Side-chain replacements in a nanobody designed against an Alteromonas toxin

The site on this Alteromonas toxin posed a problem of mixed chemistry. Its largely helical surface placed aliphatic and aromatic side chains beside charged ones, so a binder had to cover nonpolar groups while accommodating neighbors that are costly to strip of water. All structures and binding outcomes below were computed, and none was measured experimentally.

Toxin sequence: MHITISNLAKEDLIDIWLYGHKVWDESLADRYLDGLYDAISLLSSNPYRYPEYQDKNVAPFRLMPIKNHLIAYEVSGSNIFIVRVLHESMDTVSRMSVSSRPSE

Starting nanobody (VHH) sequence: QWQLVESGGGLVQAGGSLRLSCTASGFTISELTNGWYRQTAGNEREWVAFIGLGGSTHYADSVKGRFTISRDNAKNTVYLQMNSLKPEDTAVYYCAAYDVRFGPRRAGLYIYWGQGTPVTVSS

The two are predicted to dock like this:
């Protein structure tokens, strides 16, 4: 399985690191992101573990909960596409509806 | 060989302007997210500005309305236009490029830093 990260998901990850760096410290922010990356990497072994979220206004996606975040992703053939990385308190439908997946 | 090189720093009087440049070699700047940071002696680096892969721009509150980040893909360069400079803007300015990868060994956020360019704003 090949993992690709959307532009918006890359920005989400950077925002998470910047927030963690501000409110904790650099070491804790790095370790938090390492945990997110480890969880994402494990999707290669079992990409269908999490069910599809069904909403009429957005393309289907799957949600992997990890720490205080949700990894929104899609599976297509042998590819895993990371769409967003959302804080668990965010409005997932709203954030996925405004997801700019311009090259998708 | 990946490298970021800043230029354009110097001495300027308050109210003046400077344009910092950050030129990438060994990679295409528009394929990465870019930012500017600044650091005063004895302090941690402070985030200043960020330009996303799609061209969206974000600024720290202390510089919003005065600083503009932009990118020239043909020159493989990111700019920080600094207007209405204040003595509080005195710092060493660093360019950063953020590389989010998933590889066989380790996924991660990798930050490439420039050497820094000093900016002094005199009152």
């Amino acid at each position: 399985m090949h993992i690709t990260i959307s532009n918006l998901a890359k920005e989400d990850l950077i925002d998470i690191w910047l927030y963690g760096h501000k409110v904790w410290d650099e070491s804790l922010a790095d370790r938090y992101l390492d945990g997110l990356y480890d969880a994402i990497s494990l999707l290669s072994s079992n990409p269908y573990r999490y069910p599809e979220y069904q909403d009429k206004n957005v393309a289907p996606f799957r949600l992997m909960p990890i720490k205080n975040h949700l990894i929104a992703y899609e599976v297509s053939g042998s590819n895993i596409f990371i769409v967003r990385v959302l804080h668990e308190s965010m409005d997932t439908v709203s954030r996925m509806s405004v997801s700019s997946r311009p090259s998708e | 060989q990946w490298q970021l090189v800043e230029s354009g720093g110097g001495l300027v009087q308050a109210g003046g302007s400077l344009r910092l440049s950050c030129t990438a070699s060994g990679f295409t700047i528009s394929e990465l997210t870019n930012g500017w940071y600044r650091q005063t002696a004895g302090n941690e680096r402070e985030w200043v500005a960020f330009i996303g892969l799609g061209g969206s721009t974000h600024y720290a509150d202390s510089v919003k309305g005065r600083f503009t980040i932009s990118r020239d893909n043909a020159k493989n360069t990111v700019y920080l236009q600094m207007n209405s400079l204040k003595p509080e803007d005195t710092a060493v300015y660093y360019c950063a490029a953020y590389d989010v990868r998933f590889g066989p060994r380790r996924a991660g956020l990798y930050i490439y830093w420039g050497q820094g360019t000093p900016v002094t704003v005199s009152s």

Residues were numbered sequentially along each chain, not by an antibody scheme, and belong to the nanobody unless labeled as the toxin's. In the starting model, T33, F50, Y98 and V100 gathered around toxin I14, while L53 lay against toxin N7 and K10. From CDR3, F102 reached toxin I5 and Y37, and L109 and I111 covered toxin W17. Each mutant was made from, and compared with, the parent sequence, meaning the best design up to that point.

(1) R106S and G108K altered CDR3, where R106 had no lasting contact and G108 grazed toxin Y37. The calculation disfavored this mutant. It could not be placed reliably on the toxin, so no contacts were available to explain the loss.

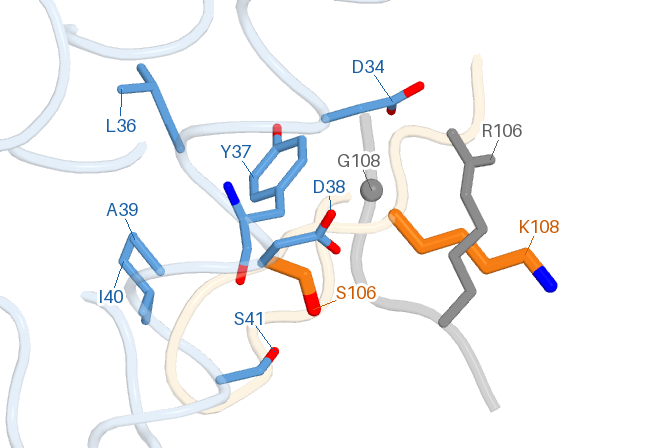
R106S and G108K overlaid on the parent pose near toxin D34, Y37 and D38, with old side chains gray, new ones orange and toxin residues blue. In every panel, a dashed line is a polar contact in that particular model; the description keeps to bonds found in a majority of the models.

(2) F102T and G108W changed the phenylalanine resting on toxin I3, I5, Y37 and I40, and the glycine at the edge of toxin Y37. Predicted affinity decreased, and no dependable binding mode emerged. Either the lost ring or the added bulk could have been responsible.

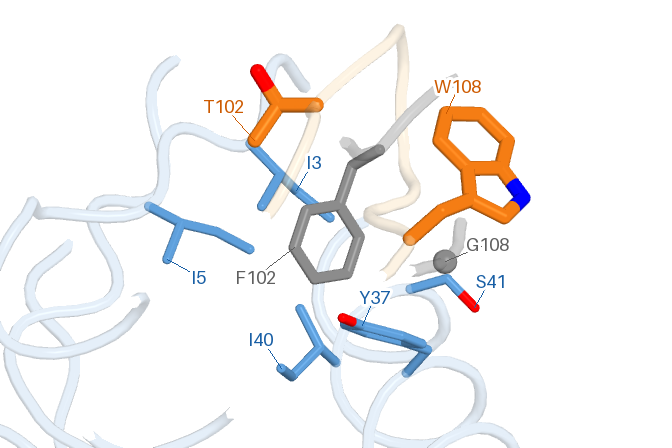
F102T and G108W with toxin I3, I5, Y37 and I40.

(3) V100I, G108R and L109V were combined in CDR3. V100 had contacted toxin K10, I14 and Y37, G108 had brushed toxin Y37, and L109 had covered toxin W17 and L33 while hydrogen-bonding through its backbone to toxin Y37. Computed binding went up, and this mutant became the parent sequence. In a shifted pose, R108 formed salt bridges with toxin D30 and D34, I100 met toxin K10, L13 and I14, and V109 kept toxin W17. Y98 gained toxin L18, F102 gained toxin K10 but lost toxin I40, and the G103 backbone bonded to toxin Y37. Charge pairing plausibly helped, although the three replacements were not separated here.

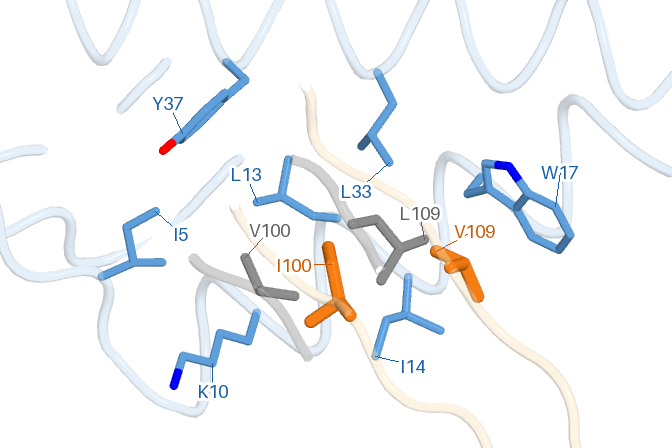
V100I and L109V with toxin K10, L13, I14, W17 and L33.

(4) F102I replaced the CDR3 ring that now lay against toxin I5, K10, L13 and Y37. Predicted affinity decreased sharply, and the model found no convincing placement. Because isoleucine is also nonpolar, this patch appeared to need the size or flat shape of phenylalanine as well as its hydrophobicity.

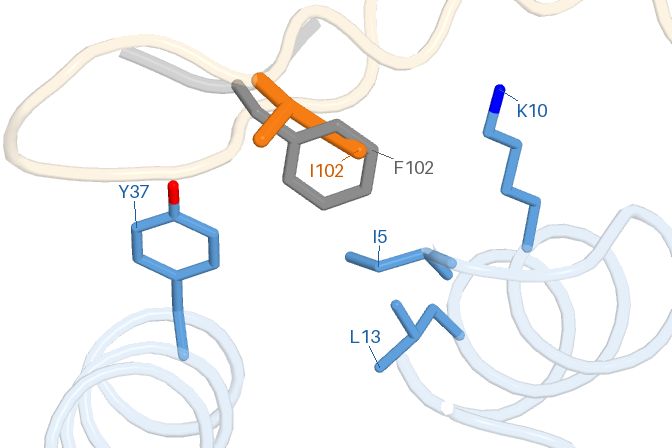
F102I with toxin I5, K10, L13 and Y37.

(5) G52Y and L53V lay in CDR2. G52 had skimmed toxin E11, and L53 had rested on toxin N7 and K10 with a backbone hydrogen bond to toxin E11. The pair was disfavored by the calculation. Y52 leaned on toxin E11 and bonded to toxin D15, but V53 hardly reached the surface, and positions 53, 54 and 56 lost their hydrogen bonds to toxin E11. The new contacts apparently failed to repay those losses.

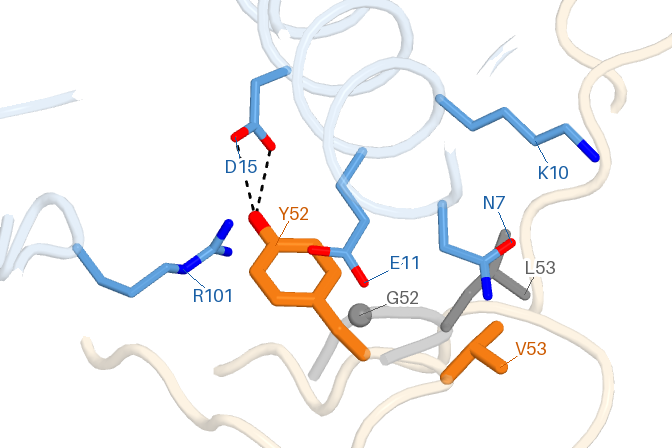
G52Y and L53V with toxin N7, K10, E11 and D15.

(6) G52S and F102L changed the glycine beside toxin E11 and the ring on toxin I5, K10, L13 and Y37. Computed binding went down steeply, leaving the pose uncertain. This agreed with a need for phenylalanine at 102, though the serine may have contributed.

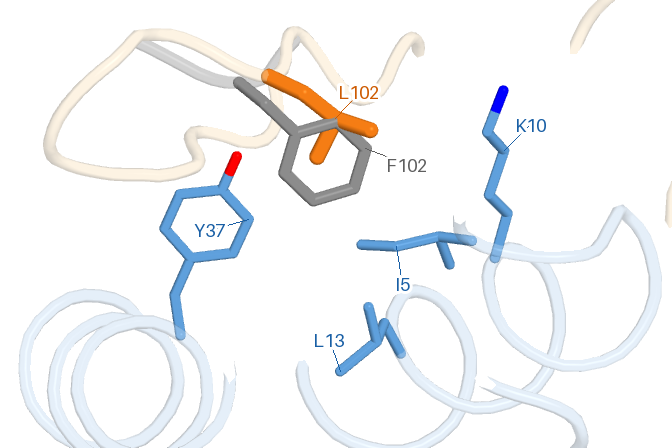
F102L with toxin I5, K10, L13 and Y37.

(7) G103V and A107F enlarged two small CDR3 residues. Their backbones had bonded to toxin Y37 and D34, respectively, and A107 had also sat against toxin L33 and Y37. The calculation strongly disfavored the mutant and gave no trustworthy complex. Crowding where the loop ran close to the helix was one possible cause.

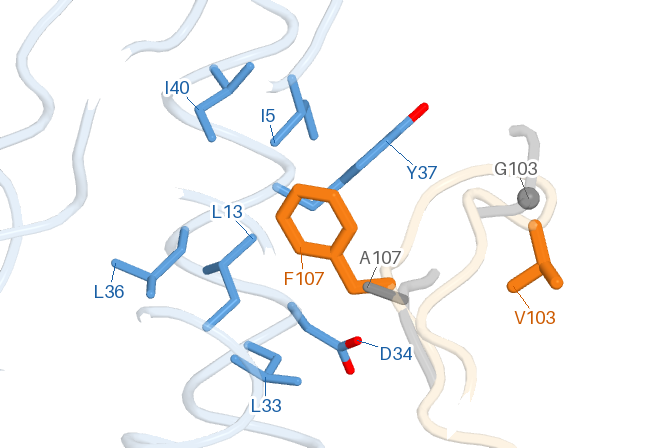
G103V and A107F with toxin L33, D34 and Y37.

(8) H58R replaced a CDR2 histidine that had no persistent contact with the toxin. Predicted affinity increased greatly, and the replacement was carried forward. R58 formed a salt bridge with toxin D15, while S56 lost its hydrogen bond to toxin E11. The longer, reliably cationic arginine probably reached a carboxylate that histidine had left unpaired.

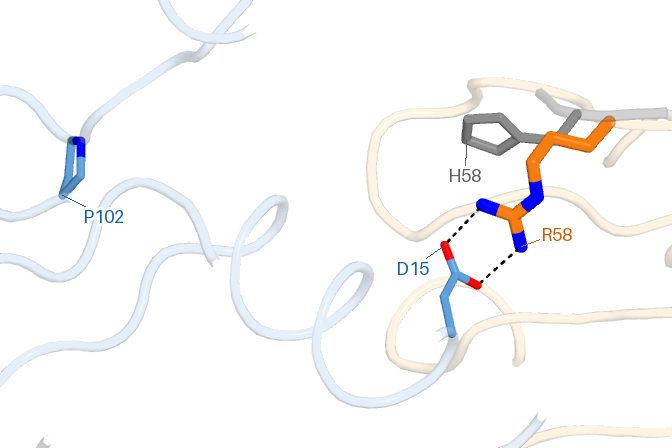
H58R with toxin D15 and P102.

(9) I100V, F102Y and G103D came together in CDR3. I100 had touched toxin K10, L13 and I14, F102 had covered toxin I5, K10, L13 and Y37, and the G103 backbone had bonded to toxin Y37. Computed binding fell far below that of the parent sequence. Without a reliable pose, the loss could not be traced to any one replacement.

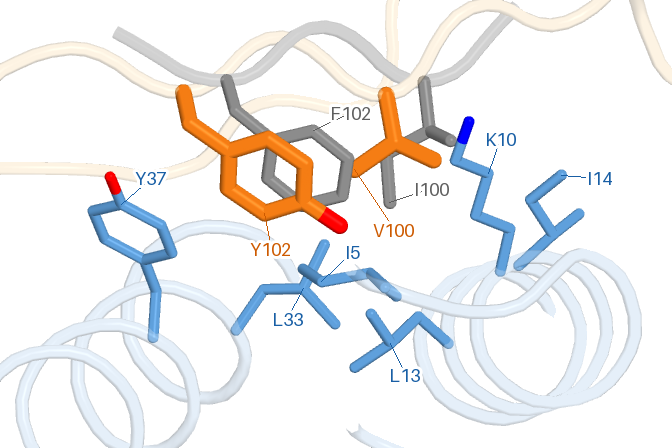
I100V and F102Y with toxin I5, K10, L13, I14 and Y37.

(10) L53D and G103T changed the leucine lying on toxin N7, K10 and E11 and the glycine bonded to toxin Y37. This mutant was heavily disfavored by the calculation. Both backbone hydrogen bonds survived, but the pose moved, F102 lost toxin K10, and D53 sat near toxin E11 without the leucine's packing. Repulsion between the two carboxylates likely added to the cost.

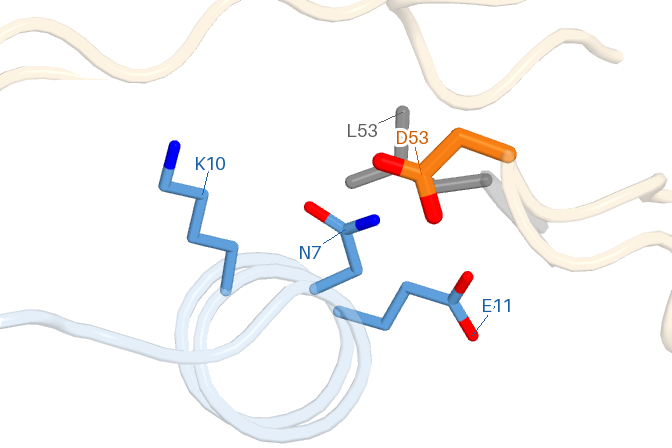
L53D with toxin N7, K10 and E11.

(11) L53T alone replaced the same CDR2 leucine on toxin N7, K10 and E11. Predicted affinity decreased. T53 retained the backbone bond to toxin E11 but none of the packing, suggesting that leucine's longer nonpolar side chain mattered in its own right.

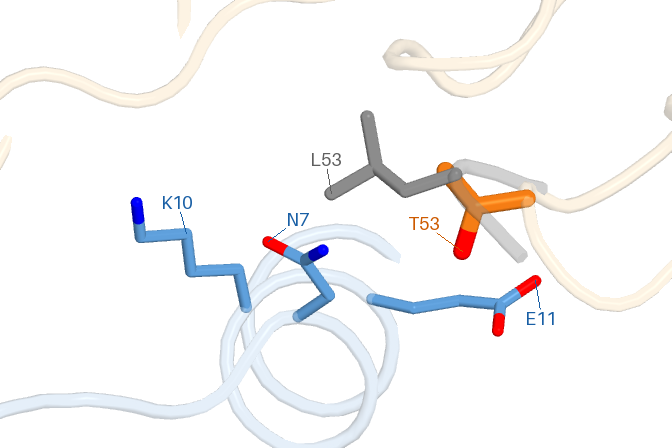
L53T with toxin N7, K10 and E11.

(12) G52N, R58E and I100M altered the glycine near toxin E11, the arginine paired with toxin D15, and the isoleucine on toxin K10, L13 and I14. A large drop in computed binding followed, and the docking was unresolved. Reversing the charge beside toxin D15 was a plausible cause, but was not tested alone.

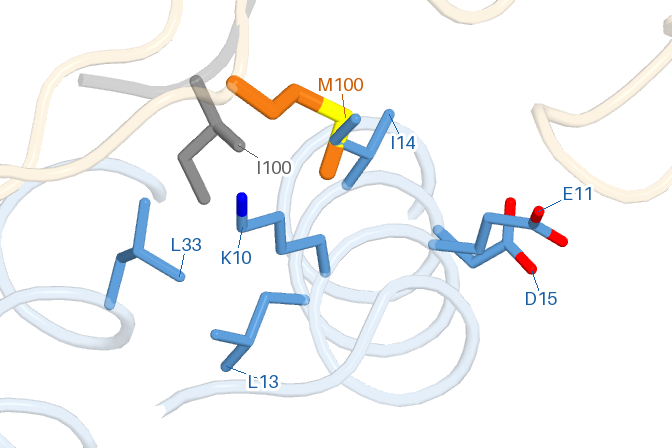
I100M overlaid on the parent pose near toxin K10, L13, I14 and L33.

(13) S56N and Y98L replaced a CDR2 serine in marginal contact with toxin E11 and a CDR3 tyrosine on toxin I14 and L18. The calculation favored this mutant, which became the parent sequence. N56 hydrogen-bonded to toxin E11, and L98 preserved both nonpolar contacts. The added bond may have supplied the gain, though neither replacement was examined singly.

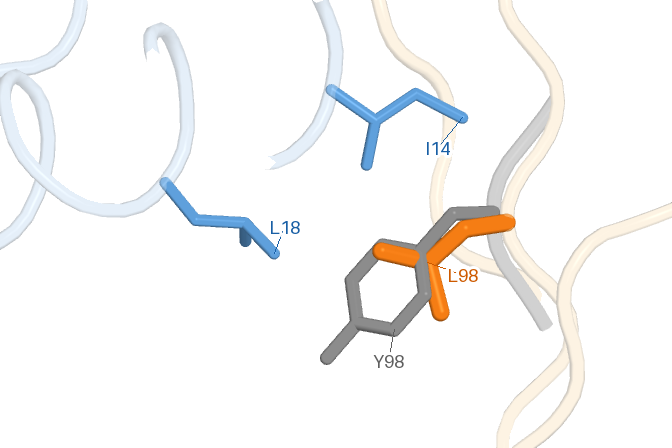
Y98L with toxin I14 and L18.

(14) L98W and V109I added bulk in CDR3, where L98 had contacted toxin I14 and L18, and V109 had contacted toxin I14 and W17. Predicted affinity decreased markedly. I109 and I100 gained toxin L33, but W98 lost toxin I14, L53 lost toxin K10, and R106 and A107 lost their contacts with toxin D34. The larger side chains seemed to disturb the fit across the interface.

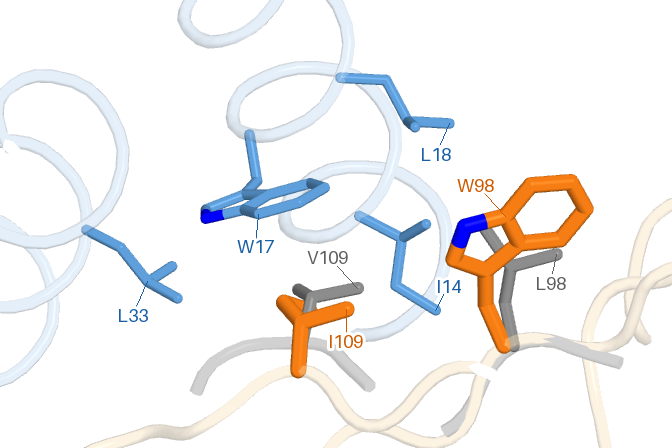
L98W and V109I with toxin I14, W17, L18 and L33.

(15) R108N replaced the CDR3 arginine bridging toxin D30 and D34. Computed binding went down by a wide margin. N108 only brushed toxin L33, and although I100 gained that residue, L98 and V109 lost toxin I14 and R106 lost toxin D34. A short, neutral amide could not reproduce the salt bridges, which had probably steadied the surrounding loop as well.

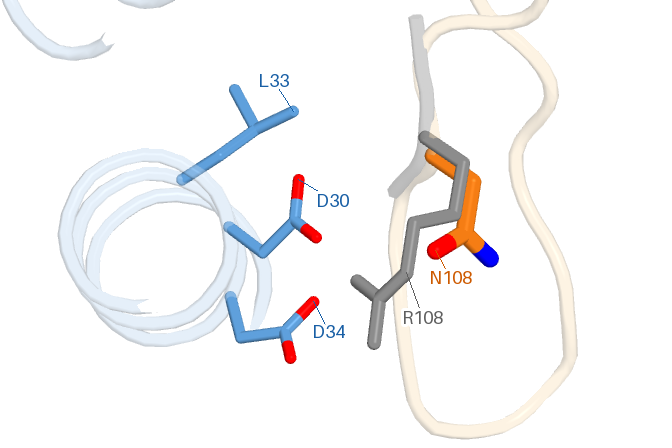
R108N with toxin D30, L33 and D34.

(16) P104G and R105G removed two CDR3 side chains, one lightly touching toxin Y37 and the other salt-bridged to toxin D38. The mutant was disfavored by the calculation. G104 made no stable contact, G105 made only faint ones, and G103 lost its bond to toxin Y37, although R58 gained packing on toxin D15. The missing charge pair and a more flexible loop were both reasonable explanations.

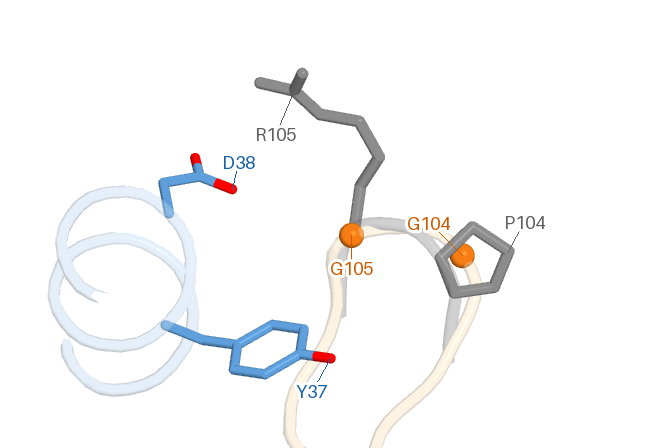
P104G and R105G with toxin Y37 and D38.

The best design overall was mutant 13, which carried S56N, H58R, Y98L, V100I, G108R and L109V. Its computed binding was far above that of the starting nanobody, and its interface was modelled with confidence.

Final sequence: QWQLVESGGGLVQAGGSLRLSCTASGFTISELTNGWYRQTAGNEREWVAFIGLGGNTRYADSVKGRFTISRDNAKNTVYLQMNSLKPEDTAVYYCAALDIRFGPRRARVYIYWGQGTPVTVSS

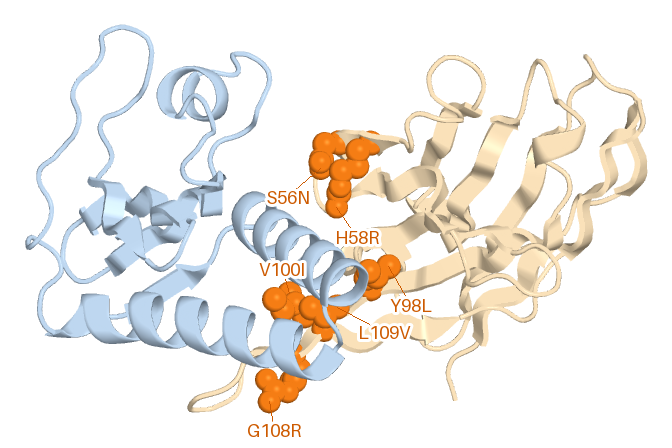
The final complex, with the toxin pale blue, the nanobody pale orange and side chains differing from the start as orange spheres.

Taken together, the predictions favored a closely fitted nonpolar center. F102 lay on toxin I5, K10, L13 and Y37, and L53 on toxin N7 and K10. Medium-sized aliphatic residues at 98, 100, 109 and 111 covered toxin L13, I14, W17 and L18. Around this center, the predictions favored partners for the toxin's acids: R58 for toxin E11 and D15, R108 for toxin D30 and D34, and, on less direct evidence, R105 for toxin D38 and N56 for toxin E11.

The calculation disfavored giving up phenylalanine at 102, shortening L53 and exchanging R108 for a short neutral residue. Combined replacements also argued, less conclusively, against acids at 53 or 58, tryptophan at 98, and larger residues at 103 and 107, where the backbone itself hydrogen-bonded to the toxin.